Reading a nanobody interface on TonB

The binder studied here covers a patch of TonB made of an exposed strand, the loop leading into it and the neighboring helix. TonB is an energy transducer from Pseudomonadota, and the binder is a nanobody. No binding measurements enter this account; every structure and effect is a prediction.

Target sequence: PGPRTPAPPAPATAPAPLTPPSANAGYLHNPAPEYPALAMRRGWEGTVLLRVHVLASGSPSEIQVQKSSGREALDQAAVKAVKRWSFVPAKRGDKAEDGWVSVPIDFKLN

Starting nanobody: QVQLQESGGGLVQAGGSLRLSCAASGSSISGKDVGWYRQAPGKQREFVAISDGGVKVYAGSVKGRFTISRDNAKNTVYLQMNSLEPEDTAVYYCNVEDGNLDYWGQGTQVTVSA

Here is the predicted structure of the unmutated complex.
């Protein structure tokens, strides 16, 4: 019999999986938006869906209003809060990268 | 007090580009939230883009096509509009927010023909 087949080298052909950014880690202090006074008086509720570009540092750099609540006051309150949030950045393996995350913000009375 | 003057509007064919400028006077825009809004006939004014503390915020309808910028030294806000569509036809207004006060320009007409 011939020589043994050498062991293959460690694989490097598949890219590491990408994990998206997150606002949900327990050590983050991401305060909820203030409910606008006009919206509270009028009983307005709804959900704003934001797309947030998160830098590798964990800071947001861009926010898009992906789906409006139907009330500009609620949309702007959500943006005002989320622009100051901190995020866990996207990661590819151990490396932090820039990435996008969807962030729903609910406004409910009670 | 801040006074705002928009310029750069006009008629453009679909697919074209325009750059809007908003010159501010009376007070510096440094450290203030600046933005662009638009209003088409028969519709409510809608948010287009805001620049606040290095965070840029865009309406979903303009993402990837419009870019807000500012030059604090020139006290000017810009909106670069690319890949224009007829649905972008509106009067565009510059806005500066200073605490509880909003300042608005007179508006500049943008018309995008098919």
């Amino acid at each position: 019999p011939g020589p043994r087949t050498p062991a293959p080298p460690a694989p490097a052909t598949a890219p590491a999986p990408l994990t998206p950014p997150s606002a949900n880690a327990g050590y983050l202090h991401n305060p909820a938006p203030e409910y606008p006074a006009l919206a509270m008086r009028r009983g307005w509720e709804g959900t704003v869906l934001l797309r947030v570009h998160v830098l590798a540092s964990g800071s947001p750099s861009e926010i898009q209003v992906q789906k409006s609540s139907g009330r500009e006051a609620l949309d702007q309150a959500a943006v005002k809060a989320v622009k100051r949030w901190s995020f866990v950045p996207a990661k590819r393996g151990d490396k932090a990268e820039d990435g996008w995350v969807s962030v729903p913000i609910d406004f409910k009375l009670n | 007090q801040v006074q705002l003057q928009e310029s750069g509007g006009g008629l453009v064919q679909a697919g074209g580009s325009l750059r809007l400028s908003c010159a501010a006077s009376g007070s510096s825009i440094s450290g203030k939230d600046v933005g662009w809004y638009r209003q088409a006939p028969g519709k409510q004014r809608e948010f287009v883009a805001i620049s606040d503390g290095g965070v840029k915020v865009y309406a979903g309808s303009v993402k990837g096509r419009f870019t807000i910028s500012r030059d604090n030294a020139k006290n000017t806000v810009y909106l670069q509009m690319n890949s224009l569509e007829p649905e972008d036809t509106a009067v565009y207004y510059c806005n500066v927010e200073d605490g509880n006060l909003d300042y608005w320009g007179q508006g500049t007409q943008v018309t995008v023909s098919a």

Residues are numbered sequentially along each chain, without an antibody numbering scheme. The target's strand runs from S61 to Q66, after loop residue P60, and its helical surface includes Q76, V79 and K83.

At the start, the binder's CDR2 makes most of the contacts. Its K56 and Y58 form backbone hydrogen bonds with the strand, while V55 and V57 pack against target side chains. Binder D33 in CDR1 and D52 in CDR2 form salt bridges with target K83, and binder framework residue K63 rests against target Q64. All substitutions are in the binder, and each variant is compared with its parent, the best design so far.

Is the combination V55->E, K56->S and Y58->F predicted to harm binding?

Result: Yes, it is likely very harmful, and the variant has no reliable pose. In the parent, V55 packs against target I63 and K83, K56 bonds to the backbone of S61 and I63, and Y58 lies against E62 while bonding to I63 and V65. A charge at a hydrophobic contact may be costly, but the three effects cannot be separated.

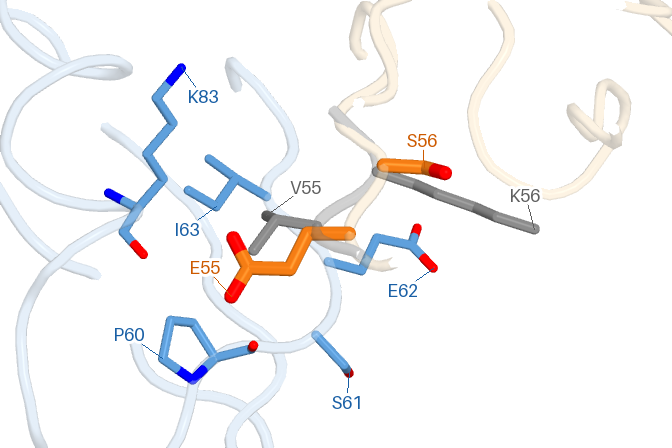
V55->E and K56->S overlaid on the parent's pose near target S61, I63 and K83, with old side chains gray, new ones orange and target residues blue. Throughout, dashed lines are the polar contacts of just the one model drawn; a bond that most other predictions lack is treated as absent in the text.

What are I50->A, K56->F and Y58->N predicted to do to the strength of the complex?

Result: They weaken it greatly, leaving its arrangement uncertain. Binder I50 in CDR2 only grazes target Q76, whereas K56 and Y58 pair with the strand. Backbone bonds need no particular side chain in principle, so these replacements may disturb the shape or packing that supports them. The starting design remains the parent.

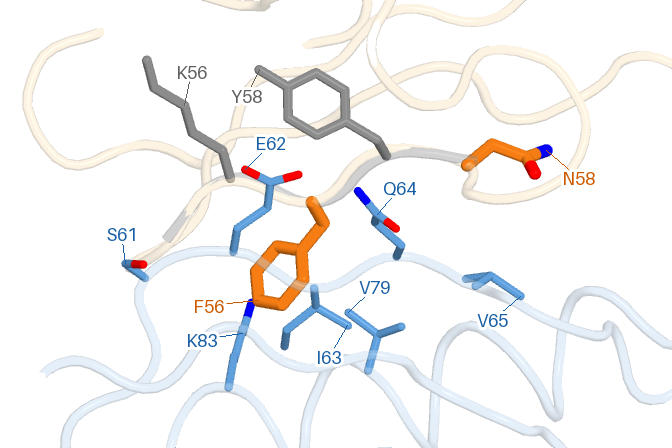
Y58->N and K56->F overlaid on the parent's pose, beside target S61 through V65.

Would swapping the parent for the D33->E variant improve predicted binding?

Result: Yes, a large improvement. Binder position 33 forms a salt bridge with target K83 both before and after. Glutamate keeps the negative charge and adds one methylene group, so its longer reach may let it meet the lysine with less strain. E33 is carried forward in the new parent.

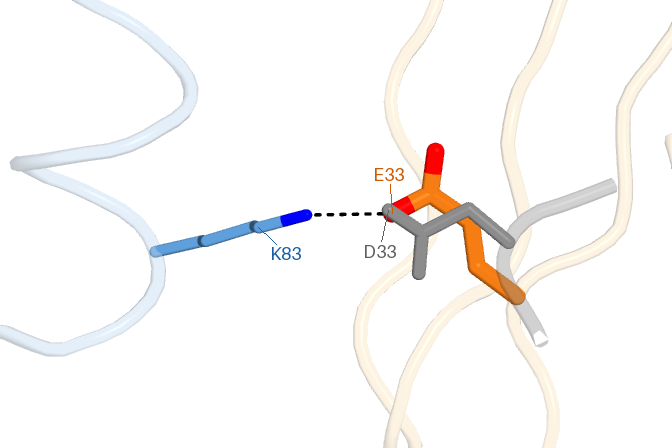
D33->E with target K83.

Could I50->H, N100->G and D102->N boost the binder's predicted affinity?

Result: Yes, they likely give a clear boost. Where isoleucine only brushes target Q76, histidine forms a hydrogen bond, a natural fit for the glutamine's polar amide. Binder positions 100 and 102, in CDR3, have no persistent target contact before or after. The new bond is a plausible explanation, though indirect CDR3 effects remain possible. All three substitutions join the parent.

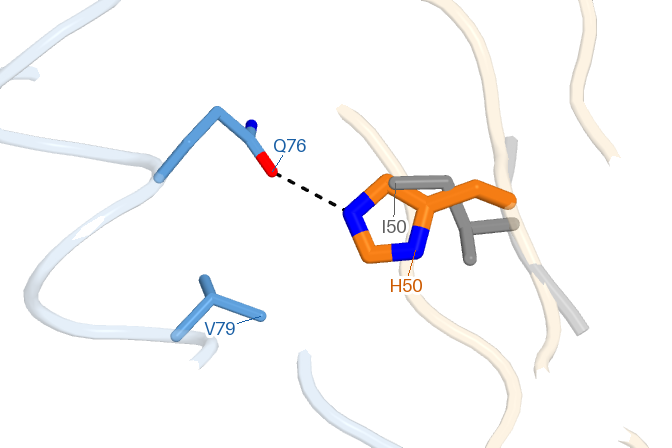
I50->H near target Q76 and V79.

With V55->W, is predicted binding increased, decreased or unchanged?

Result: Decreased, sharply, and the binder can no longer be placed with confidence. The parent's valine fits against target I63 and K83. Tryptophan is also hydrophobic but far bulkier, which suggests that space here is limited. Because this substitution comes alone, the loss can be assigned to it.

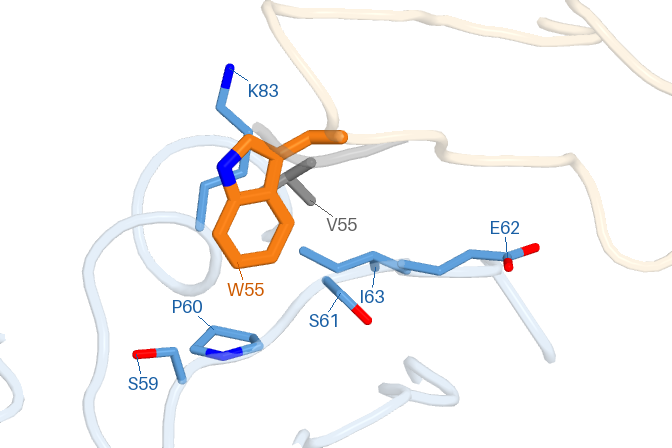
V55->W among target S59 through I63 and K83.

Are D52->S, G54->T and K56->E expected to be harmful to binding?

Result: Yes, likely severely so, with no dependable model of the complex. Serine removes the charge behind binder D52's salt bridge to target K83. Threonine adds bulk where G54, in CDR2, skims target P60 and S61, and glutamate reverses the charge of strand-pairing K56. Any of these could contribute.

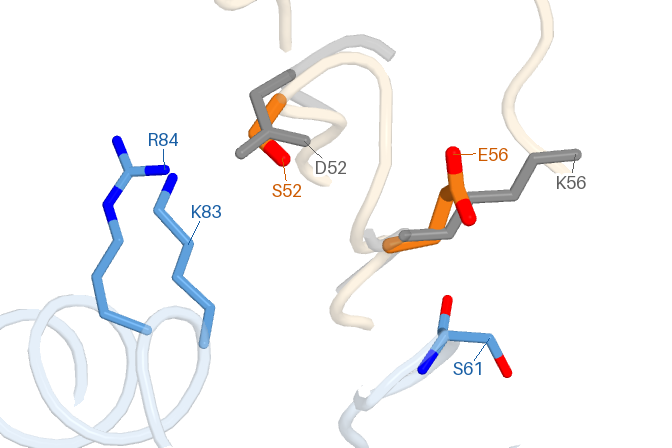
K56->E and D52->S overlaid on the parent's pose, with target S61, K83 and R84.

How do D52->Y, V55->Y and K56->H affect the modelled strength of the complex?

Result: They weaken it substantially, and no trustworthy pose emerges. Rings replace the aspartate that pairs with target K83, the valine that packs on I63 and K83, and the lysine beside the strand. Crowding at binder position 55 would agree with the tryptophan variant, although the lost acid may matter as much.

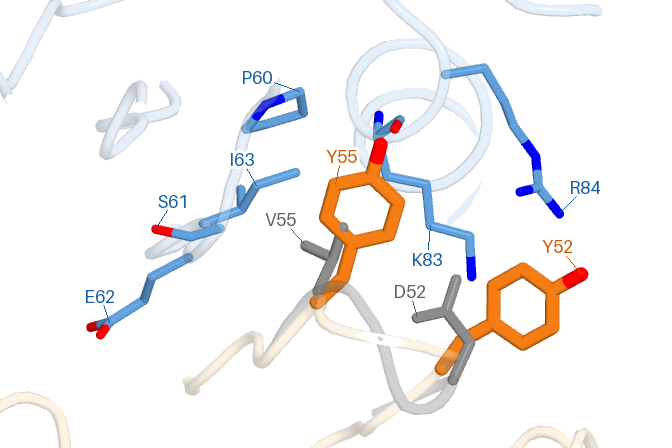
V55->Y and D52->Y overlaid on the parent's pose, near target I63, K83 and R84.

Would a variant with D52->Q, G54->R and V57->Q be expected to bind better than the parent?

Result: No, it is a major setback, and its placement is unresolved. Binder V57 normally packs against target I63 and V79, a hydrophobic surface that offers glutamine little. The variant also neutralizes D52, a partner of target K83, and puts a long cation in place of tiny G54. The blame cannot be divided.

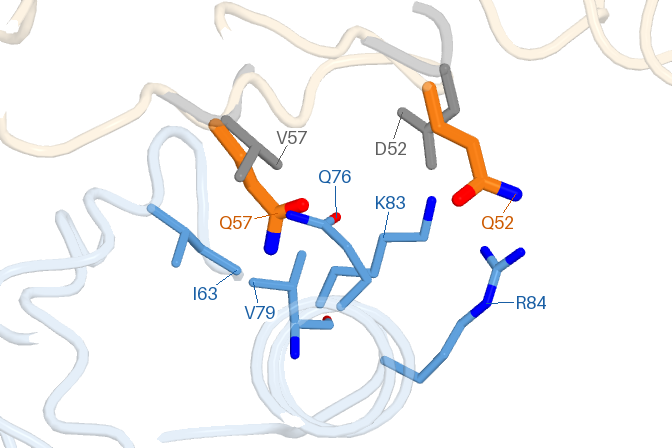
V57->Q and D52->Q overlaid on the parent's pose, with target I63, V79 and K83.

Could Y58->R raise the binder's computed affinity for the target?

Result: No, it is predicted to reduce binding greatly. Arginine keeps the backbone bonds to target I63 and V65 and trades tyrosine's packing on E62 for a salt bridge. Meanwhile, binder K63 loses its contact with target Q64. An exposed charge pair competes with water, and it apparently cannot replace what the aromatic side chain provides.

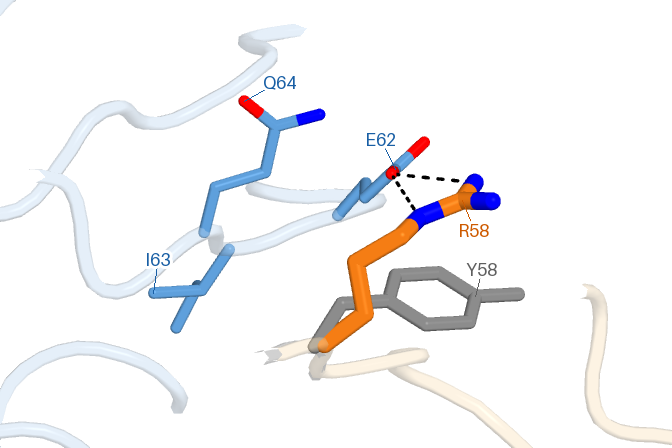
Y58->R beside target E62, I63 and Q64.

Does Y58->S leave predicted binding increased, decreased or unchanged?

Result: Decreased, by a wide margin. The backbone bonds to target I63 and V65 again survive, but the small serine no longer packs on E62, and binder K63 again leaves target Q64. Together with the arginine variant, this suggests that tyrosine both covers the strand and helps organize the contact next door.

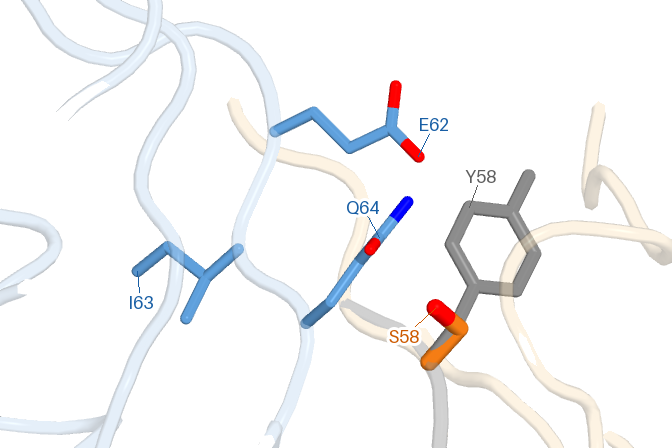
Y58->S beside target E62, I63 and Q64.

Is making V34->M, H50->I and L101->I predicted to hurt binding?

Result: Yes, it is likely harmful. Restoring isoleucine at binder position 50 reduces the hydrogen bond with target Q76 to a glancing touch. Binder positions 34 in CDR1 and 101 in CDR3 make no lasting target contact in either form. This strengthens the case for histidine without isolating it, and the parent keeps H50.

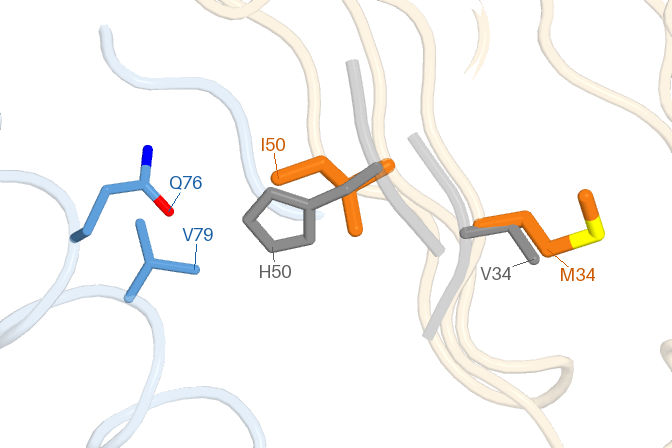
H50->I and V34->M, with target Q76 and V79.

What is the expected effect of D52->E, V57->I and Y58->G on the strength of the complex?

Result: They weaken it markedly, and the binding geometry becomes uncertain. The first two are conservative, lengthening the acid facing target K83 and enlarging the side chain on I63 and V79. Glycine, however, removes the ring lying on target E62 and makes the backbone more flexible. That could suffice, so the milder substitutions cannot be judged individually.

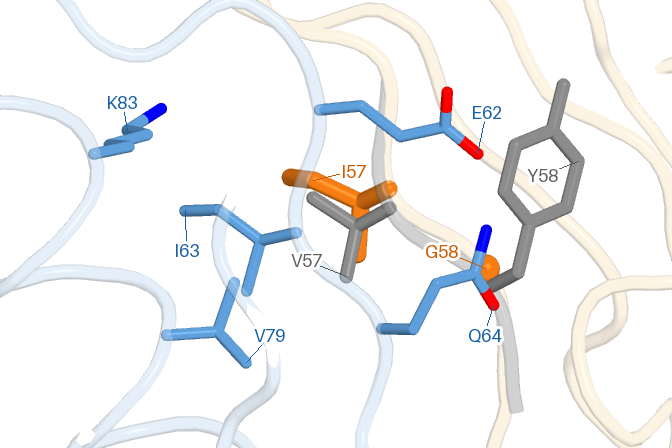
Y58->G and V57->I near target E62, I63, V79 and K83.

Would exchanging the parent for a variant with H50->R, K56->R and Y58->K improve predicted binding?

Result: No, a large setback. Binder R56 and K58 both keep their backbone bonds and gain salt bridges to target E62, and K58 still packs against it. Yet R50 loses histidine's bond to target Q76, and binder K63 parts from target Q64. Once more, added charge pairing with E62 does not appear to offset what is lost.

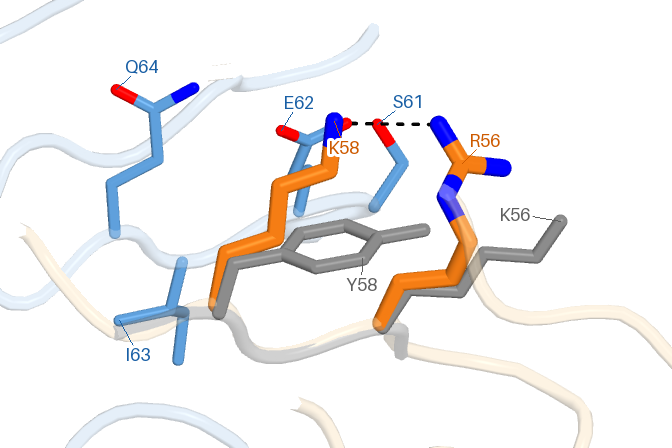
Y58->K and K56->R along target S61 through Q64.

Could D52->Q, G54->W and Y58->K give a tighter modelled complex?

Result: No, they are expected to reduce binding steeply, and the pose is unreliable. The variant gives up an acid paired with target K83 and the ring on E62, while placing tryptophan where glycine lightly meets P60 and S61. Lost attraction and crowding are both plausible causes.

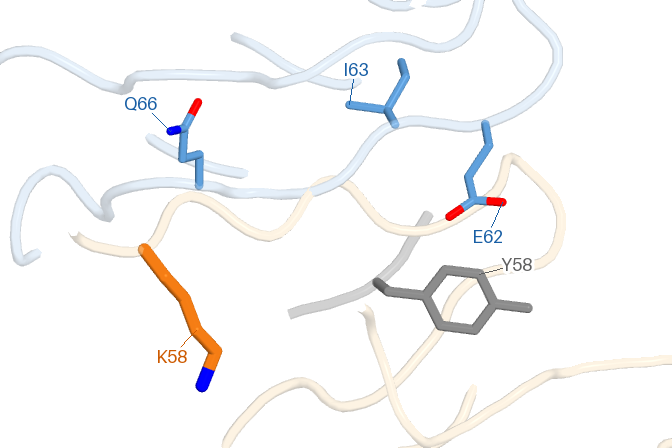
Y58->K overlaid on the parent's pose, near target E62, I63 and Q66.

Is binding expected to increase, decrease or stay unchanged with D52->H, V57->F and Y58->D?

Result: It decreases heavily, with no convincing placement of the binder. Histidine cannot offer target K83 a negative charge, and phenylalanine may overfill valine's place against I63 and V79. Aspartate at binder position 58 could also repel target E62, where tyrosine packs in the parent.

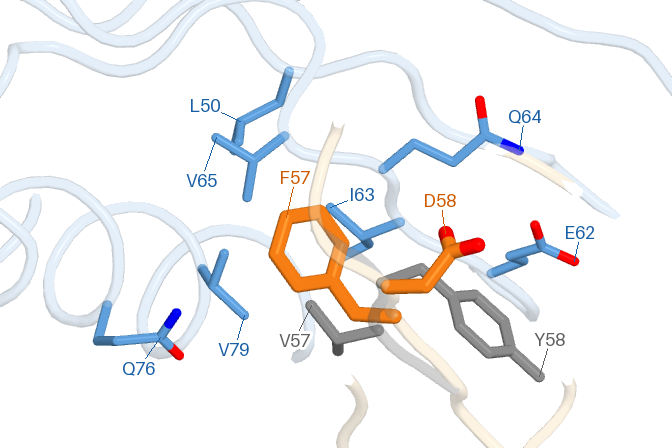
V57->F and Y58->D overlaid on the parent's pose, with target E62, I63 and V79.

Are H50->K, D52->Y and Y58->R predicted to impair binding?

Result: Yes, likely to a large degree, and how the variant would dock is unclear. It replaces the histidine bonded to target Q76, the aspartate paired with K83 and the tyrosine against E62. Y58->R is already unfavorable alone, and its companions here do not rescue it.

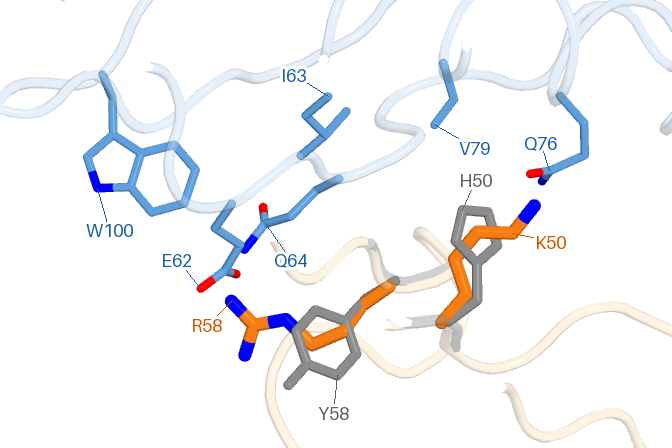
Y58->R and H50->K overlaid on the parent's pose, near target E62, Q64 and Q76.

The best design overall carries D33->E, I50->H, N100->G and D102->N, and is predicted to bind far better than the start. Its confidently modelled interface also includes a backbone hydrogen bond between binder framework residue G60 and target V65.

Final nanobody: QVQLQESGGGLVQAGGSLRLSCAASGSSISGKEVGWYRQAPGKQREFVAHSDGGVKVYAGSVKGRFTISRDNAKNTVYLQMNSLEPEDTAVYYCNVEDGGLNYWGQGTQVTVSA

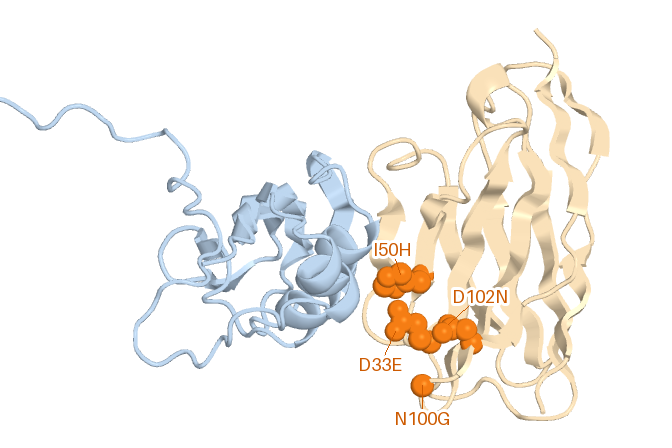
The whole final complex, with the target pale blue, the binder pale orange and side chains that differ from the start as orange spheres.

The predictions favor a binder that pairs its backbone with target S61, I63 and V65, here through K56, Y58 and G60. They favor tyrosine at binder position 58, lying on target E62, with binder K63 against target Q64. Compact hydrophobic side chains suit target I63 and V79, as the valines at binder positions 55 and 57 illustrate, though only position 55 is changed alone.

On the helix, the predictions favor acids facing target K83, especially glutamate over aspartate at binder position 33, and a hydrogen-bonding partner for target Q76, probably histidine at position 50. Keeping binder D52, G54 and K56 is prudent, although the evidence comes only from combined substitutions. The moves to avoid are great bulk at position 55 and trading Y58 for a small or positively charged side chain, even when that gains a salt bridge.